Q: The target is a DUF2267 domain-containing protein from Rhodococcus: MSAMSLSARVQKLFDAANSAGRTDTAESVAAAVGAALSRTLSRADIQALLDGADTPDNEVLTAVAAHFEAPASYLTGTPEEQADYDAQLDFYFSLTTSQLSTIALRARNANMPSAAVNALTNLINETHEKYGDPNGQDS

The starting nanobody, numbered sequentially along its chain, is: QVQLVESGGGLVQSGDSLRLSCTASGRSIGYDLMGWYRQAPGKRRELVADIIKKDVTNYADSVKGRFTISRDNTKDTVYLQMNSLKPEDTAVYYCNALHLLRGENYWGKGTQVTVSS

In silico complex, binder last:
């Protein structure tokens, strides 16, 4: 799978939060992370991260991940660990861009492995592509 | 971790309305599929309604047209407006939060709704 840059992964976290109705900005994240760490962080520090111009230390990256309710490994971990959380994000995005029936939502649980989450996302996407909207289920 | 606290239950007459509230603390509910379930004595817990966002909702057939689920993420609260209540709506109503990114599932302790004839 393609390797996303750190800045792209951080942008993806912002995108997911905004889709969920949150109003996170570089300024608000800097304030929240700074408060959590008892460190001074500015809007410019988070913007530089988003722009790929500067990479803060892992303490900051961990707090950024926590602010978005993501595992620290999404920003500081291995490509394999990052791919696991990308599966969750891709599933979430498939729901916010389609009118999928609740059957797929009810299959989701904390013990579902990433491969199963990916299969569910693929089914959602194939259904949307084939019919233009979530199709009618037999149920 | 999250805590869900239901409120608004009580004893009412057939035909009355009630509004249940479920407030989350410990994190925001923006990523959650929020739901209301109910369980009558001797019966299995059943889905009443769930909601991702304003226009992405689902209802049990038995409550369609009478119940409305809504959410206010700025207050981390989900609501169930229950109109035209019937004795068969008598149950303990439970709030549920399913985190759509992590798959974590949380339940409230429930609130009793009793509808007398």
């Amino acid at each position: 799978m393609s390797a996303m840059s750190l800045s792209a992964r951080v942008q993806k976290l912002f995108d997911a939060a905004n889709s969920a109705g949150r109003t996170d900005t570089a300024e608000s994240v800097a304030a929240a992370v700074g408060a959590a760490l008892s460190r001074t962080l500015s809007r410019a520090d988070i913007q530089a991260l988003l722009d790929g111009a500067d990479t803060p230390d892992n303490e900051v990256l961990t707090a950024v991940a926590a602010h978005f309710e993501a595992p620290a490994s999404y920003l500081t971990g291995t490509p394999e660990e990052q791919a696991d959380y990308d599966a969750q994000l891709d599933f979430y995005f498939s729901l916010t861009t389609s009118q999928l029936s609740t059957i797929a939502l009810r299959a989701r649980n904390a013990n579902m492995p990433s491969a199963a989450v990916n299969a569910l996302t693929n089914l959602i996407n194939e259904t949307h592509e084939k019919y233009g909207d979530p199709n009618g289920q037999d149920s | 971790q999250v805590q869900l606290v239901e409120s608004g239950g009580g004893l009412v007459q057939s035909g009355d309305s009630l509004r249940l509230s479920c407030t989350a603390s410990g994190r925001s509910i923006g990523y959650d599929l929020m739901g209301w379930y109910r369980q009558a004595p001797g019966k299995r817990r059943e889905l009443v309604a769930d909601i991702i966002k304003k226009d992405v909702t689902n209802y049990a057939d038995s409550v369609k047209g009478r119940f409305t689920i809504s959410r206010d993420n700025t207050k981390d609260t989900v609501y169930l407006q229950m109109n035209s209540l019937k004795p068969e709506d008598t149950a303990v109503y439970y709030c549920n939060a399913l985190h759509l990114l992590r798959g974590e599932n949380y339940w409230g302790k429930g609130t009793q709704v009793t509808v007398s004839s």

A: All structures and binding changes discussed here are computed predictions, unconfirmed by measurement.

Q: Would D50R+D55W in CDR2, with R102Y in CDR3, help or hurt the interaction with the target?

A: Hurt, by prediction. The edits reverse one charge and replace two others with aromatic rings. Neither design settles into a reliable pose, so contacts cannot explain the decline. The starting design remains the current lead.

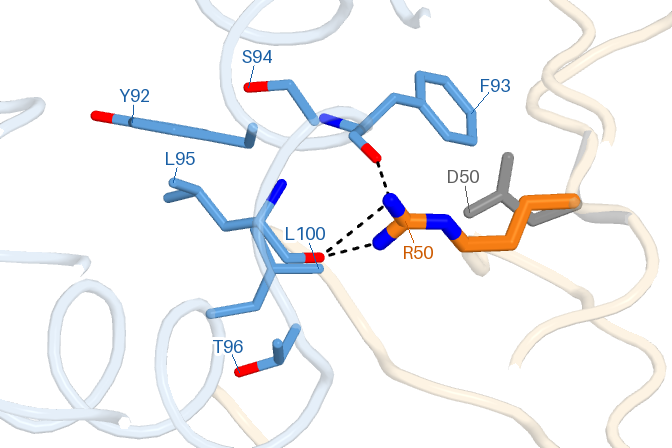
D50R near target Tyr92, Phe93 and Leu95, with the old binder laid onto the new pose (old side chain gray, new orange, target blue). Here and below, any dashes link polar atoms that lie close in one sampled model; a bond that most other predictions lack is treated as absent in the text.

Q: Is the V56L variant, edited in CDR2, predicted to bind more strongly than the current lead?

A: No, about equally. Leucine adds a little hydrophobic bulk, but the placement stays uncertain, and the edit is dropped.

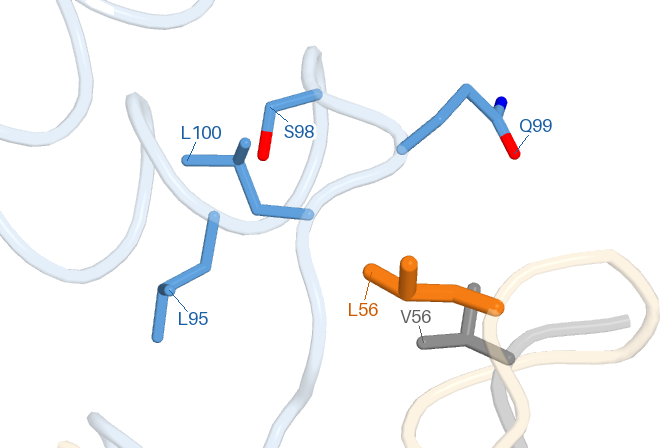
V56L near target Leu95, Ser98, Gln99 and Leu100.

Q: Sort I52L+L101E by predicted binding: stronger, weaker or no change.

A: Weaker. One edit rearranges a hydrophobic side chain in CDR2, and the other puts an acid in CDR3. With no dependable pose before or after, the cause is unclear. Neither is kept.

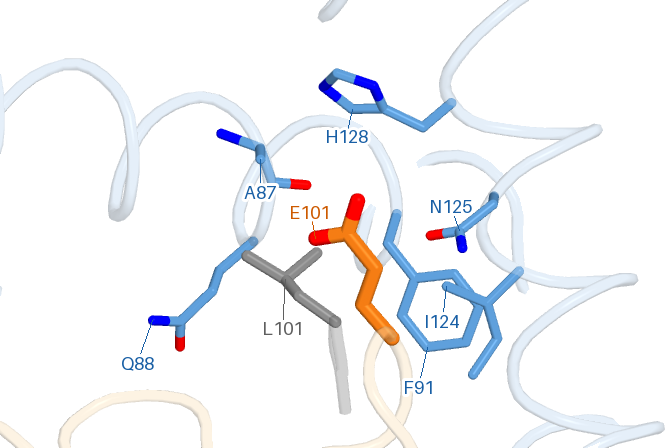
L101E near target Gln88, Phe91 and His128, with the old binder laid onto the new pose.

Q: Would V56H in CDR2, with L98I in CDR3, help or hurt?

A: It is predicted to help, and a credible pose now appears. Binder His56 hydrogen-bonds to the backbone of target Leu95, Ser98 and Leu100 and rests against Gln99, while binder Ile98 packs against target Arg106. Histidine has polar ring atoms that valine and leucine lack, which may suit this exposed backbone, though either edit could be responsible. This variant becomes the current lead.

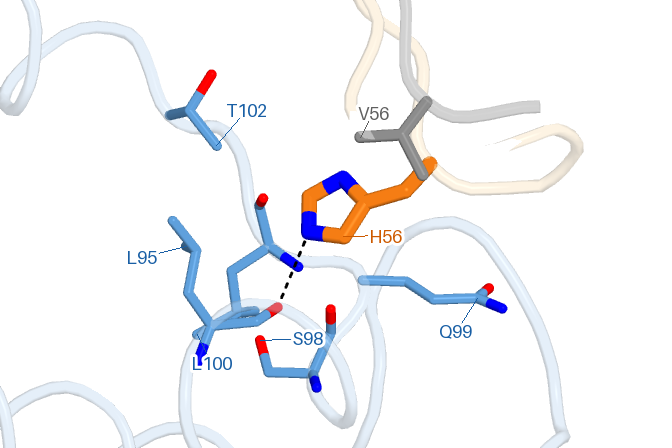
V56H near target Leu95, Ser98, Gln99 and Leu100.

Q: Is N58S+L100F expected to be a stronger binder than the current lead?

A: No, far weaker. In the lead, CDR2's Asn58 only grazes target Ser101, while CDR3's Leu100 sits against target Tyr92 and Leu95. Shortening the first and enlarging the second leaves no reliable pose, and both edits are dropped.

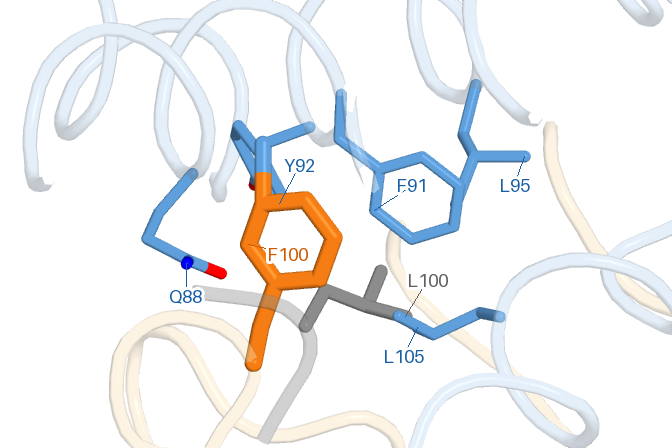
L100F near target Phe91, Tyr92, Leu95 and Leu105.

Q: Where does G30R+R102I+N105Y fall: stronger, weaker or unchanged?

A: Much weaker in the prediction, with the pose now uncertain. In the lead, CDR1's Gly30 brushes target Ala20 and Tyr92, and CDR3's Asn105 has no consistent partner. Binder Arg102 forms a salt bridge with target Glu69 and hydrogen-bonds to its backbone. Isoleucine's side chain can do neither, a plausible cost, though the other edits may contribute. The lead stands.

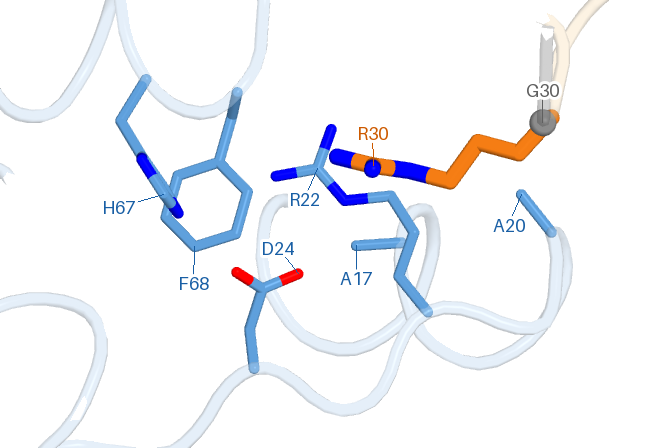
G30R near target Ala17, Ala20 and Arg22, with the variant laid onto the earlier pose.

Q: Would L100F alone help or hurt?

A: Hurt, according to the model, so it is not kept. Leucine's packing against target Tyr92 and Leu95 gives way to an uncertain pose. Phenylalanine is also hydrophobic, so its larger, flatter shape may fit poorly with the surrounding loops as they stand.

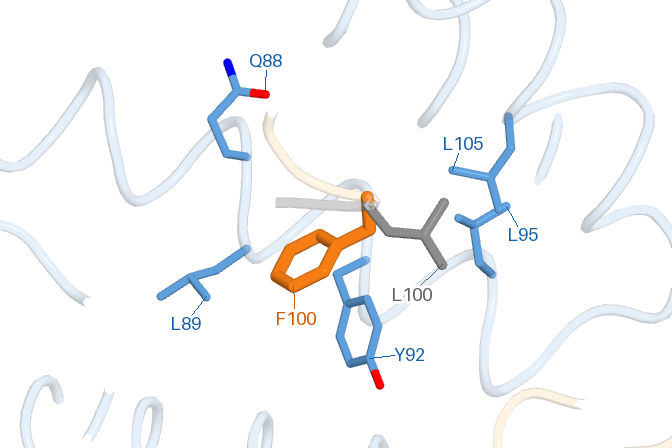
L100F near target Gln88, Tyr92, Leu95 and Leu105.

Q: Is the L101R variant predicted to bind more strongly?

A: No, much more weakly. Binder Leu101 lies against Tyr85, Leu89 and Tyr92 on a target helix, and with arginine no convincing pose emerges. In this lead, the binder may depend on that hydrophobic contact to stay seated. The edit is dropped.

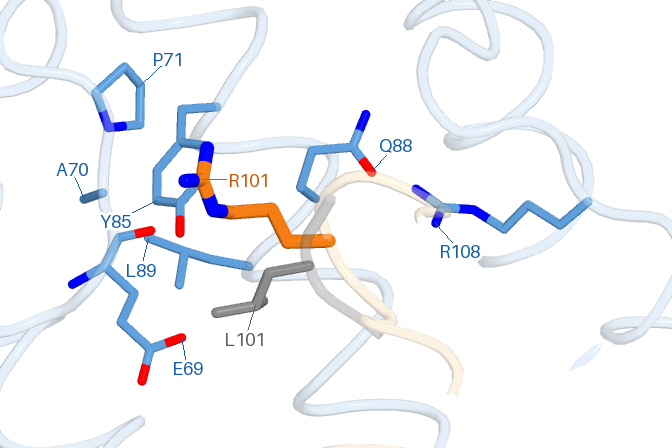
L101R near target Tyr85, Gln88 and Leu89, with the variant laid onto the earlier pose.

Q: Sort D50K+D55S+H56R, all in CDR2, into stronger, weaker or no change.

A: Predicted far weaker, without a dependable pose. In the lead, binder Asp50 hydrogen-bonds to target Thr102 and forms a salt bridge with Arg106, so lysine would replace attraction with like charges. Binder His56, with its bonds to the target backbone, is also replaced, while Asp55 only skims target Gln99. The first two losses look likelier to matter, but neither is isolated. The lead stays.

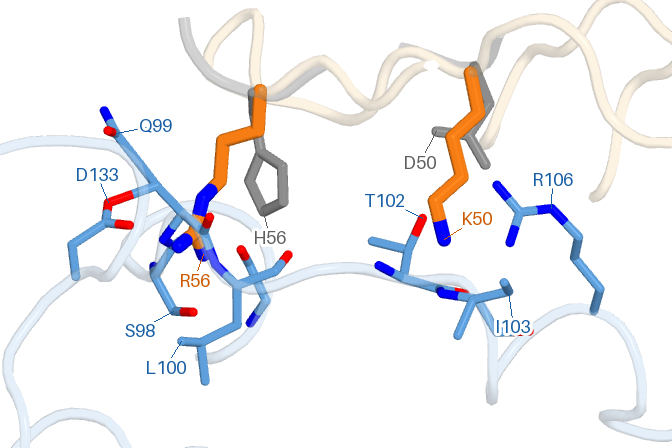
H56R and D50K near target Leu95, Ser98, Thr102 and Arg106, with the variant laid onto the earlier pose.

Q: Would L100V+L101D help or hurt?

A: The prediction is that it hurts. Together the two binder leucines cover target Tyr85, Leu89, Tyr92 and Leu95. Valine has less reach and aspartate is costly to bury, which could explain why the pose becomes unreliable. Neither edit carries forward.

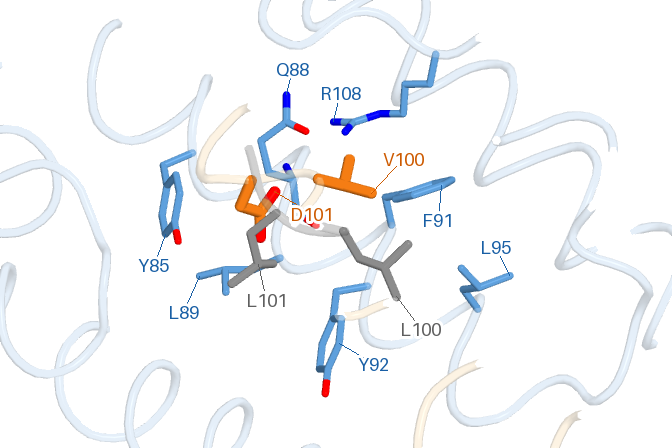
L100V and L101D near target Tyr85, Leu89, Tyr92 and Leu95, with the variant laid onto the earlier pose.

Q: Is Y31W+L33Y+E104D a stronger binder than the current lead?

A: No, it is modelled as far weaker and has no clear placement. In the lead, CDR1's Tyr31 nestles among target Ala16, Ala17, Ala20, Glu69 and Tyr92, hydrogen-bonding to the Ala17 backbone. Binder Leu33 contacts target Thr102, and CDR3's Glu104 just reaches target Ala110. Enlarging both CDR1 residues may crowd the interface, and tryptophan lacks tyrosine's hydroxyl. All three edits are dropped.

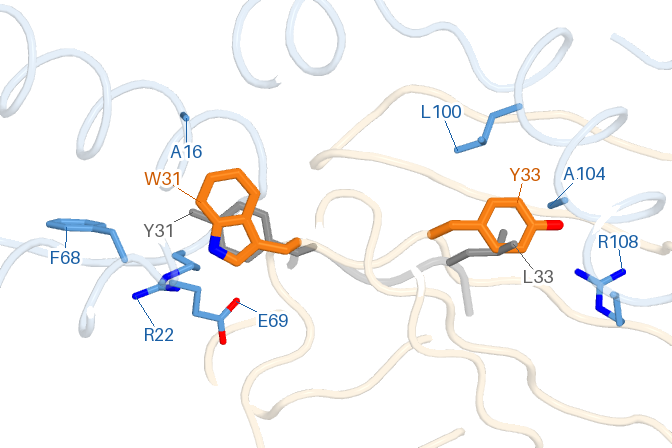
Y31W and L33Y near target Ala16, Arg22, Glu69 and Ala104.

Q: Which bin fits R27N+Y31R+H99D: stronger, weaker or no change?

A: No real change is predicted, although the pose differs. In CDR1, Arg27 only brushes target Glu69, whereas Asn27 lies against target Arg22 and hydrogen-bonds to it through its own backbone. Binder Arg31 gives up tyrosine's broad contact and merely grazes target Tyr92. In CDR3, His99's hydrogen bond to target Glu69 gives way to Asp99, an acid beside an acid. Gains and losses may offset each other, and the lead stays.

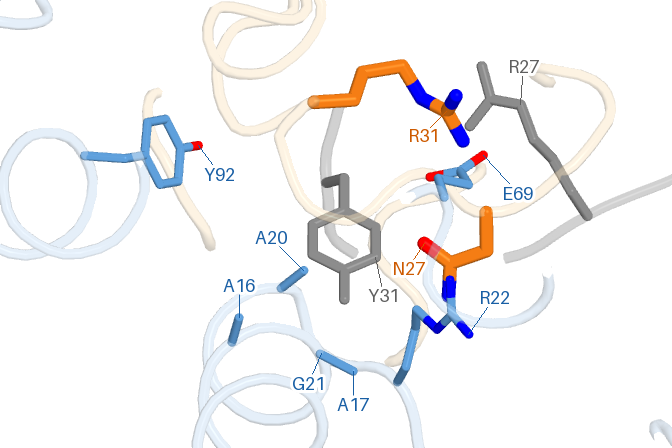
Y31R and R27N near target Ala20, Arg22, Glu69 and Tyr92.

Q: Would G30W+L100F+L101W help or hurt?

A: Help, by prediction, and this becomes the current lead. Binder Trp30 packs against target Gly21 and Arg22, where glycine offered no side chain. Binder Phe100 keeps contact with target Tyr92 and exchanges Leu95 for Leu105. Binder Trp101 retains leucine's partners, adds target Ala16 and Gln88, and hydrogen-bonds to Tyr85 and, through its backbone, to Arg108.

Elsewhere, binder Tyr31 trades target Ala16 for Arg22, His56 leaves target Gln99, and Arg102 loses its salt bridge to target Glu69. The broader aromatic contact may outweigh these losses. Since L100F alone is unfavorable, its effect seems to depend on its companions.

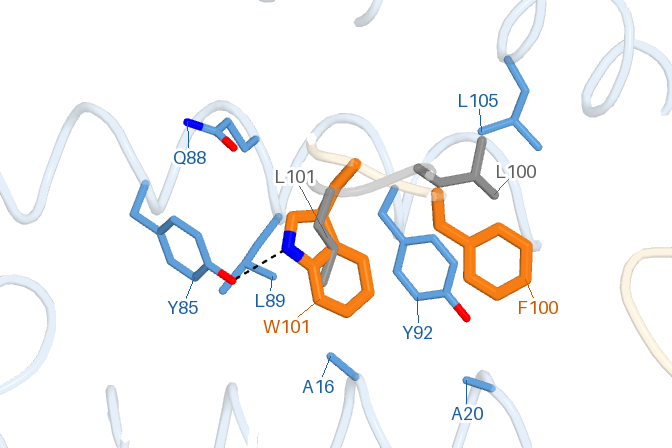
L101W and L100F near target Tyr85, Leu89, Tyr92 and Leu105.

Q: Is the W101R variant predicted to be a stronger binder than the current lead?

A: Yes, far stronger, and it takes over as the current lead. Binder Arg101 keeps the packing against target Tyr85 and Gln88 and the backbone hydrogen bond to Arg108, but gives up tryptophan's other contacts. The pose shifts: binder Tyr31 leaves target Arg22 for Ala16 and Tyr92, and binder Asp50 moves from target Thr102 to Thr97.

Arginine's own contacts do not explain so large a gain, though removing the bulky ring may let CDR1 settle better. The earlier, much weaker L101R variant differs only in having Gly30 and Leu100, so Trp30, Phe100 or both appear to supply the support arginine needs.

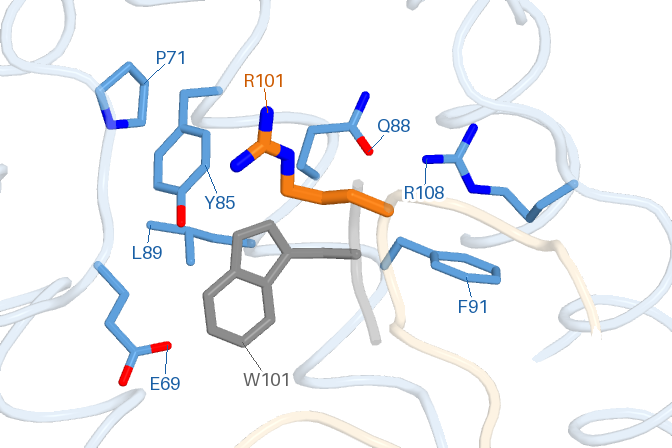
W101R near target Tyr85, Gln88, Leu89 and Arg108.

Q: Sort L33Y+K53S+F100L by expected binding: stronger, weaker or no change.

A: Far weaker, with no trustworthy pose. In the lead, CDR2's Lys53 lies against target Ser19, Tyr92 and Phe93 and hydrogen-bonds to the backbone of Tyr92, Phe93 and Leu95. Its amine suits the carbonyls at a helix end, which serine is probably too short to reach. The variant also alters binder Leu33, which contacts target Leu105, and Phe100, which contacts target Gln88 and Tyr92. Any of these could matter, and none is kept.

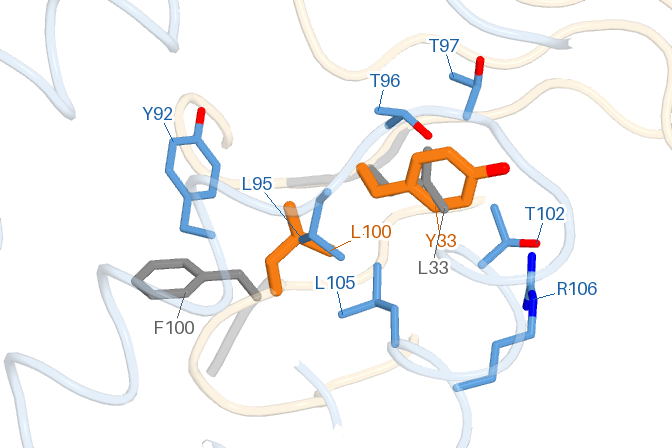
F100L and L33Y near target Tyr92, Leu95 and Leu105, with the variant laid onto the earlier pose.

Q: Would N96S+R102Y+G103N, all in CDR3, help or hurt?

A: It is expected to hurt. Binder Asn96 hydrogen-bonds to target Arg106, whereas serine only skims Asn109. Binder Tyr102 loses arginine's light contact with target Arg108, Asn109 and Ala110. Binder Asn103 does pack against and hydrogen-bond to target Arg108, which glycine only brushes.

The pose also shifts. Binder Asp50 leaves target Thr97 for a salt bridge with Arg106, binder Lys53 trades target Tyr92 for Thr96, and binder His56 bonds to the Thr96 backbone. The new contacts apparently fail to repay the losses, so the lead stands.

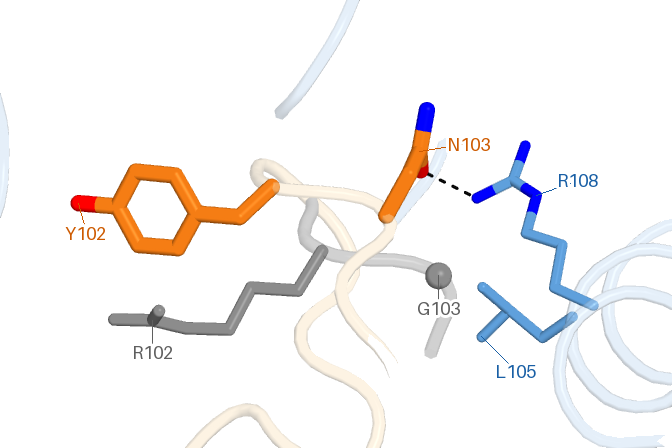
G103N and R102Y near target Leu105 and Arg108.

Q: Is the N96E variant predicted to bind more strongly?

A: No, more weakly, so it is dropped. Binder Glu96 turns asparagine's hydrogen bond to target Arg106 into a salt bridge. Binder Asp50 also pairs with Arg106, leaving Thr97, and binder Lys53 and His56 gain contacts with target Thr96. However, Lys53 loses its packing on target Ser19 and its bond to the Tyr92 backbone. The previous variant shows a similar rearrangement, suggesting that Asn96 helps preserve a better overall fit.

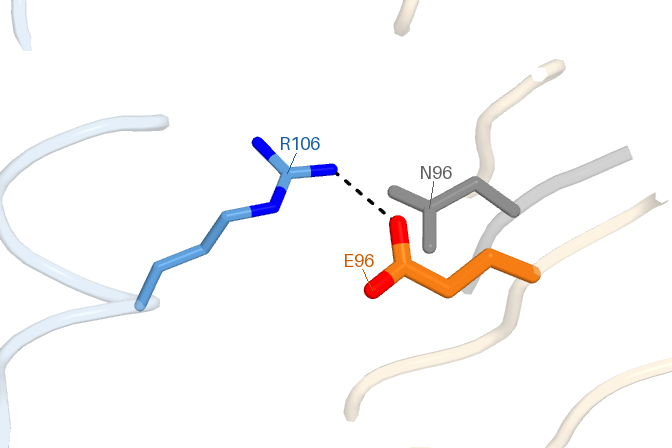
N96E beside target Arg106.

Q: Which design comes out best overall?

A: The one carrying G30W+V56H+L98I+L100F+L101R: QVQLVESGGGLVQSGDSLRLSCTASGRSIWYDLMGWYRQAPGKRRELVADIIKKDHTNYADSVKGRFTISRDNTKDTVYLQMNSLKPEDTAVYYCNAIHFRRGENYWGKGTQVTVSS

It is predicted to bind far more strongly than the starting nanobody, with moderate confidence in the modelled interface.

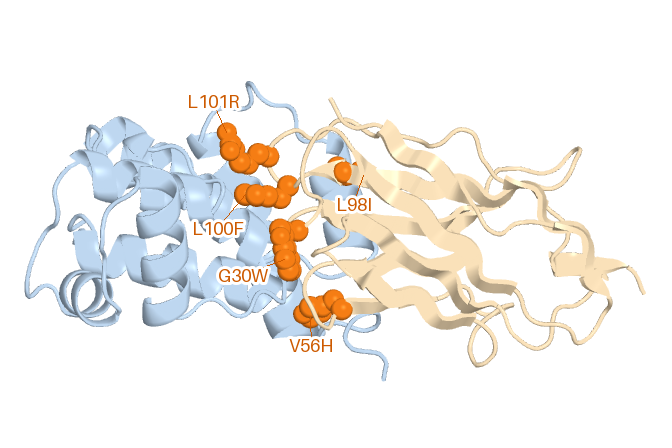
The final complex, with the target pale blue, the binder pale orange and side chains that differ from the start as orange spheres.

Q: What does this target want from a binder?

A: The predictions favor aromatic contact around target Tyr92 and the stretch from Ala16 to Arg22, supplied by binder Trp30, Tyr31 and Phe100. In that setting, they prefer arginine to tryptophan at binder position 101, against target Tyr85 and Gln88.

In CDR2, they favor a long hydrogen-bond donor such as Lys53 for the target backbone around Tyr92 to Leu95, with Ile52, His56 and Asp50 lining the target's Leu95 to Thr97 loop. Target Leu105 takes aliphatic contact from binder Leu33 and Ile98, while target Arg106 takes neutral hydrogen bonds from binder Asn96, Asn105 and framework Tyr37. Several of these roles rest on the modelled structure rather than on single edits.

The predictions disfavor glutamate at binder position 96 despite its salt bridge, and combinations that put an acid at 101, a positive charge at 50, tyrosine at 33 or serine at 53. They also disfavor adding Phe100 or Arg101 alone, since both pay off only alongside other edits.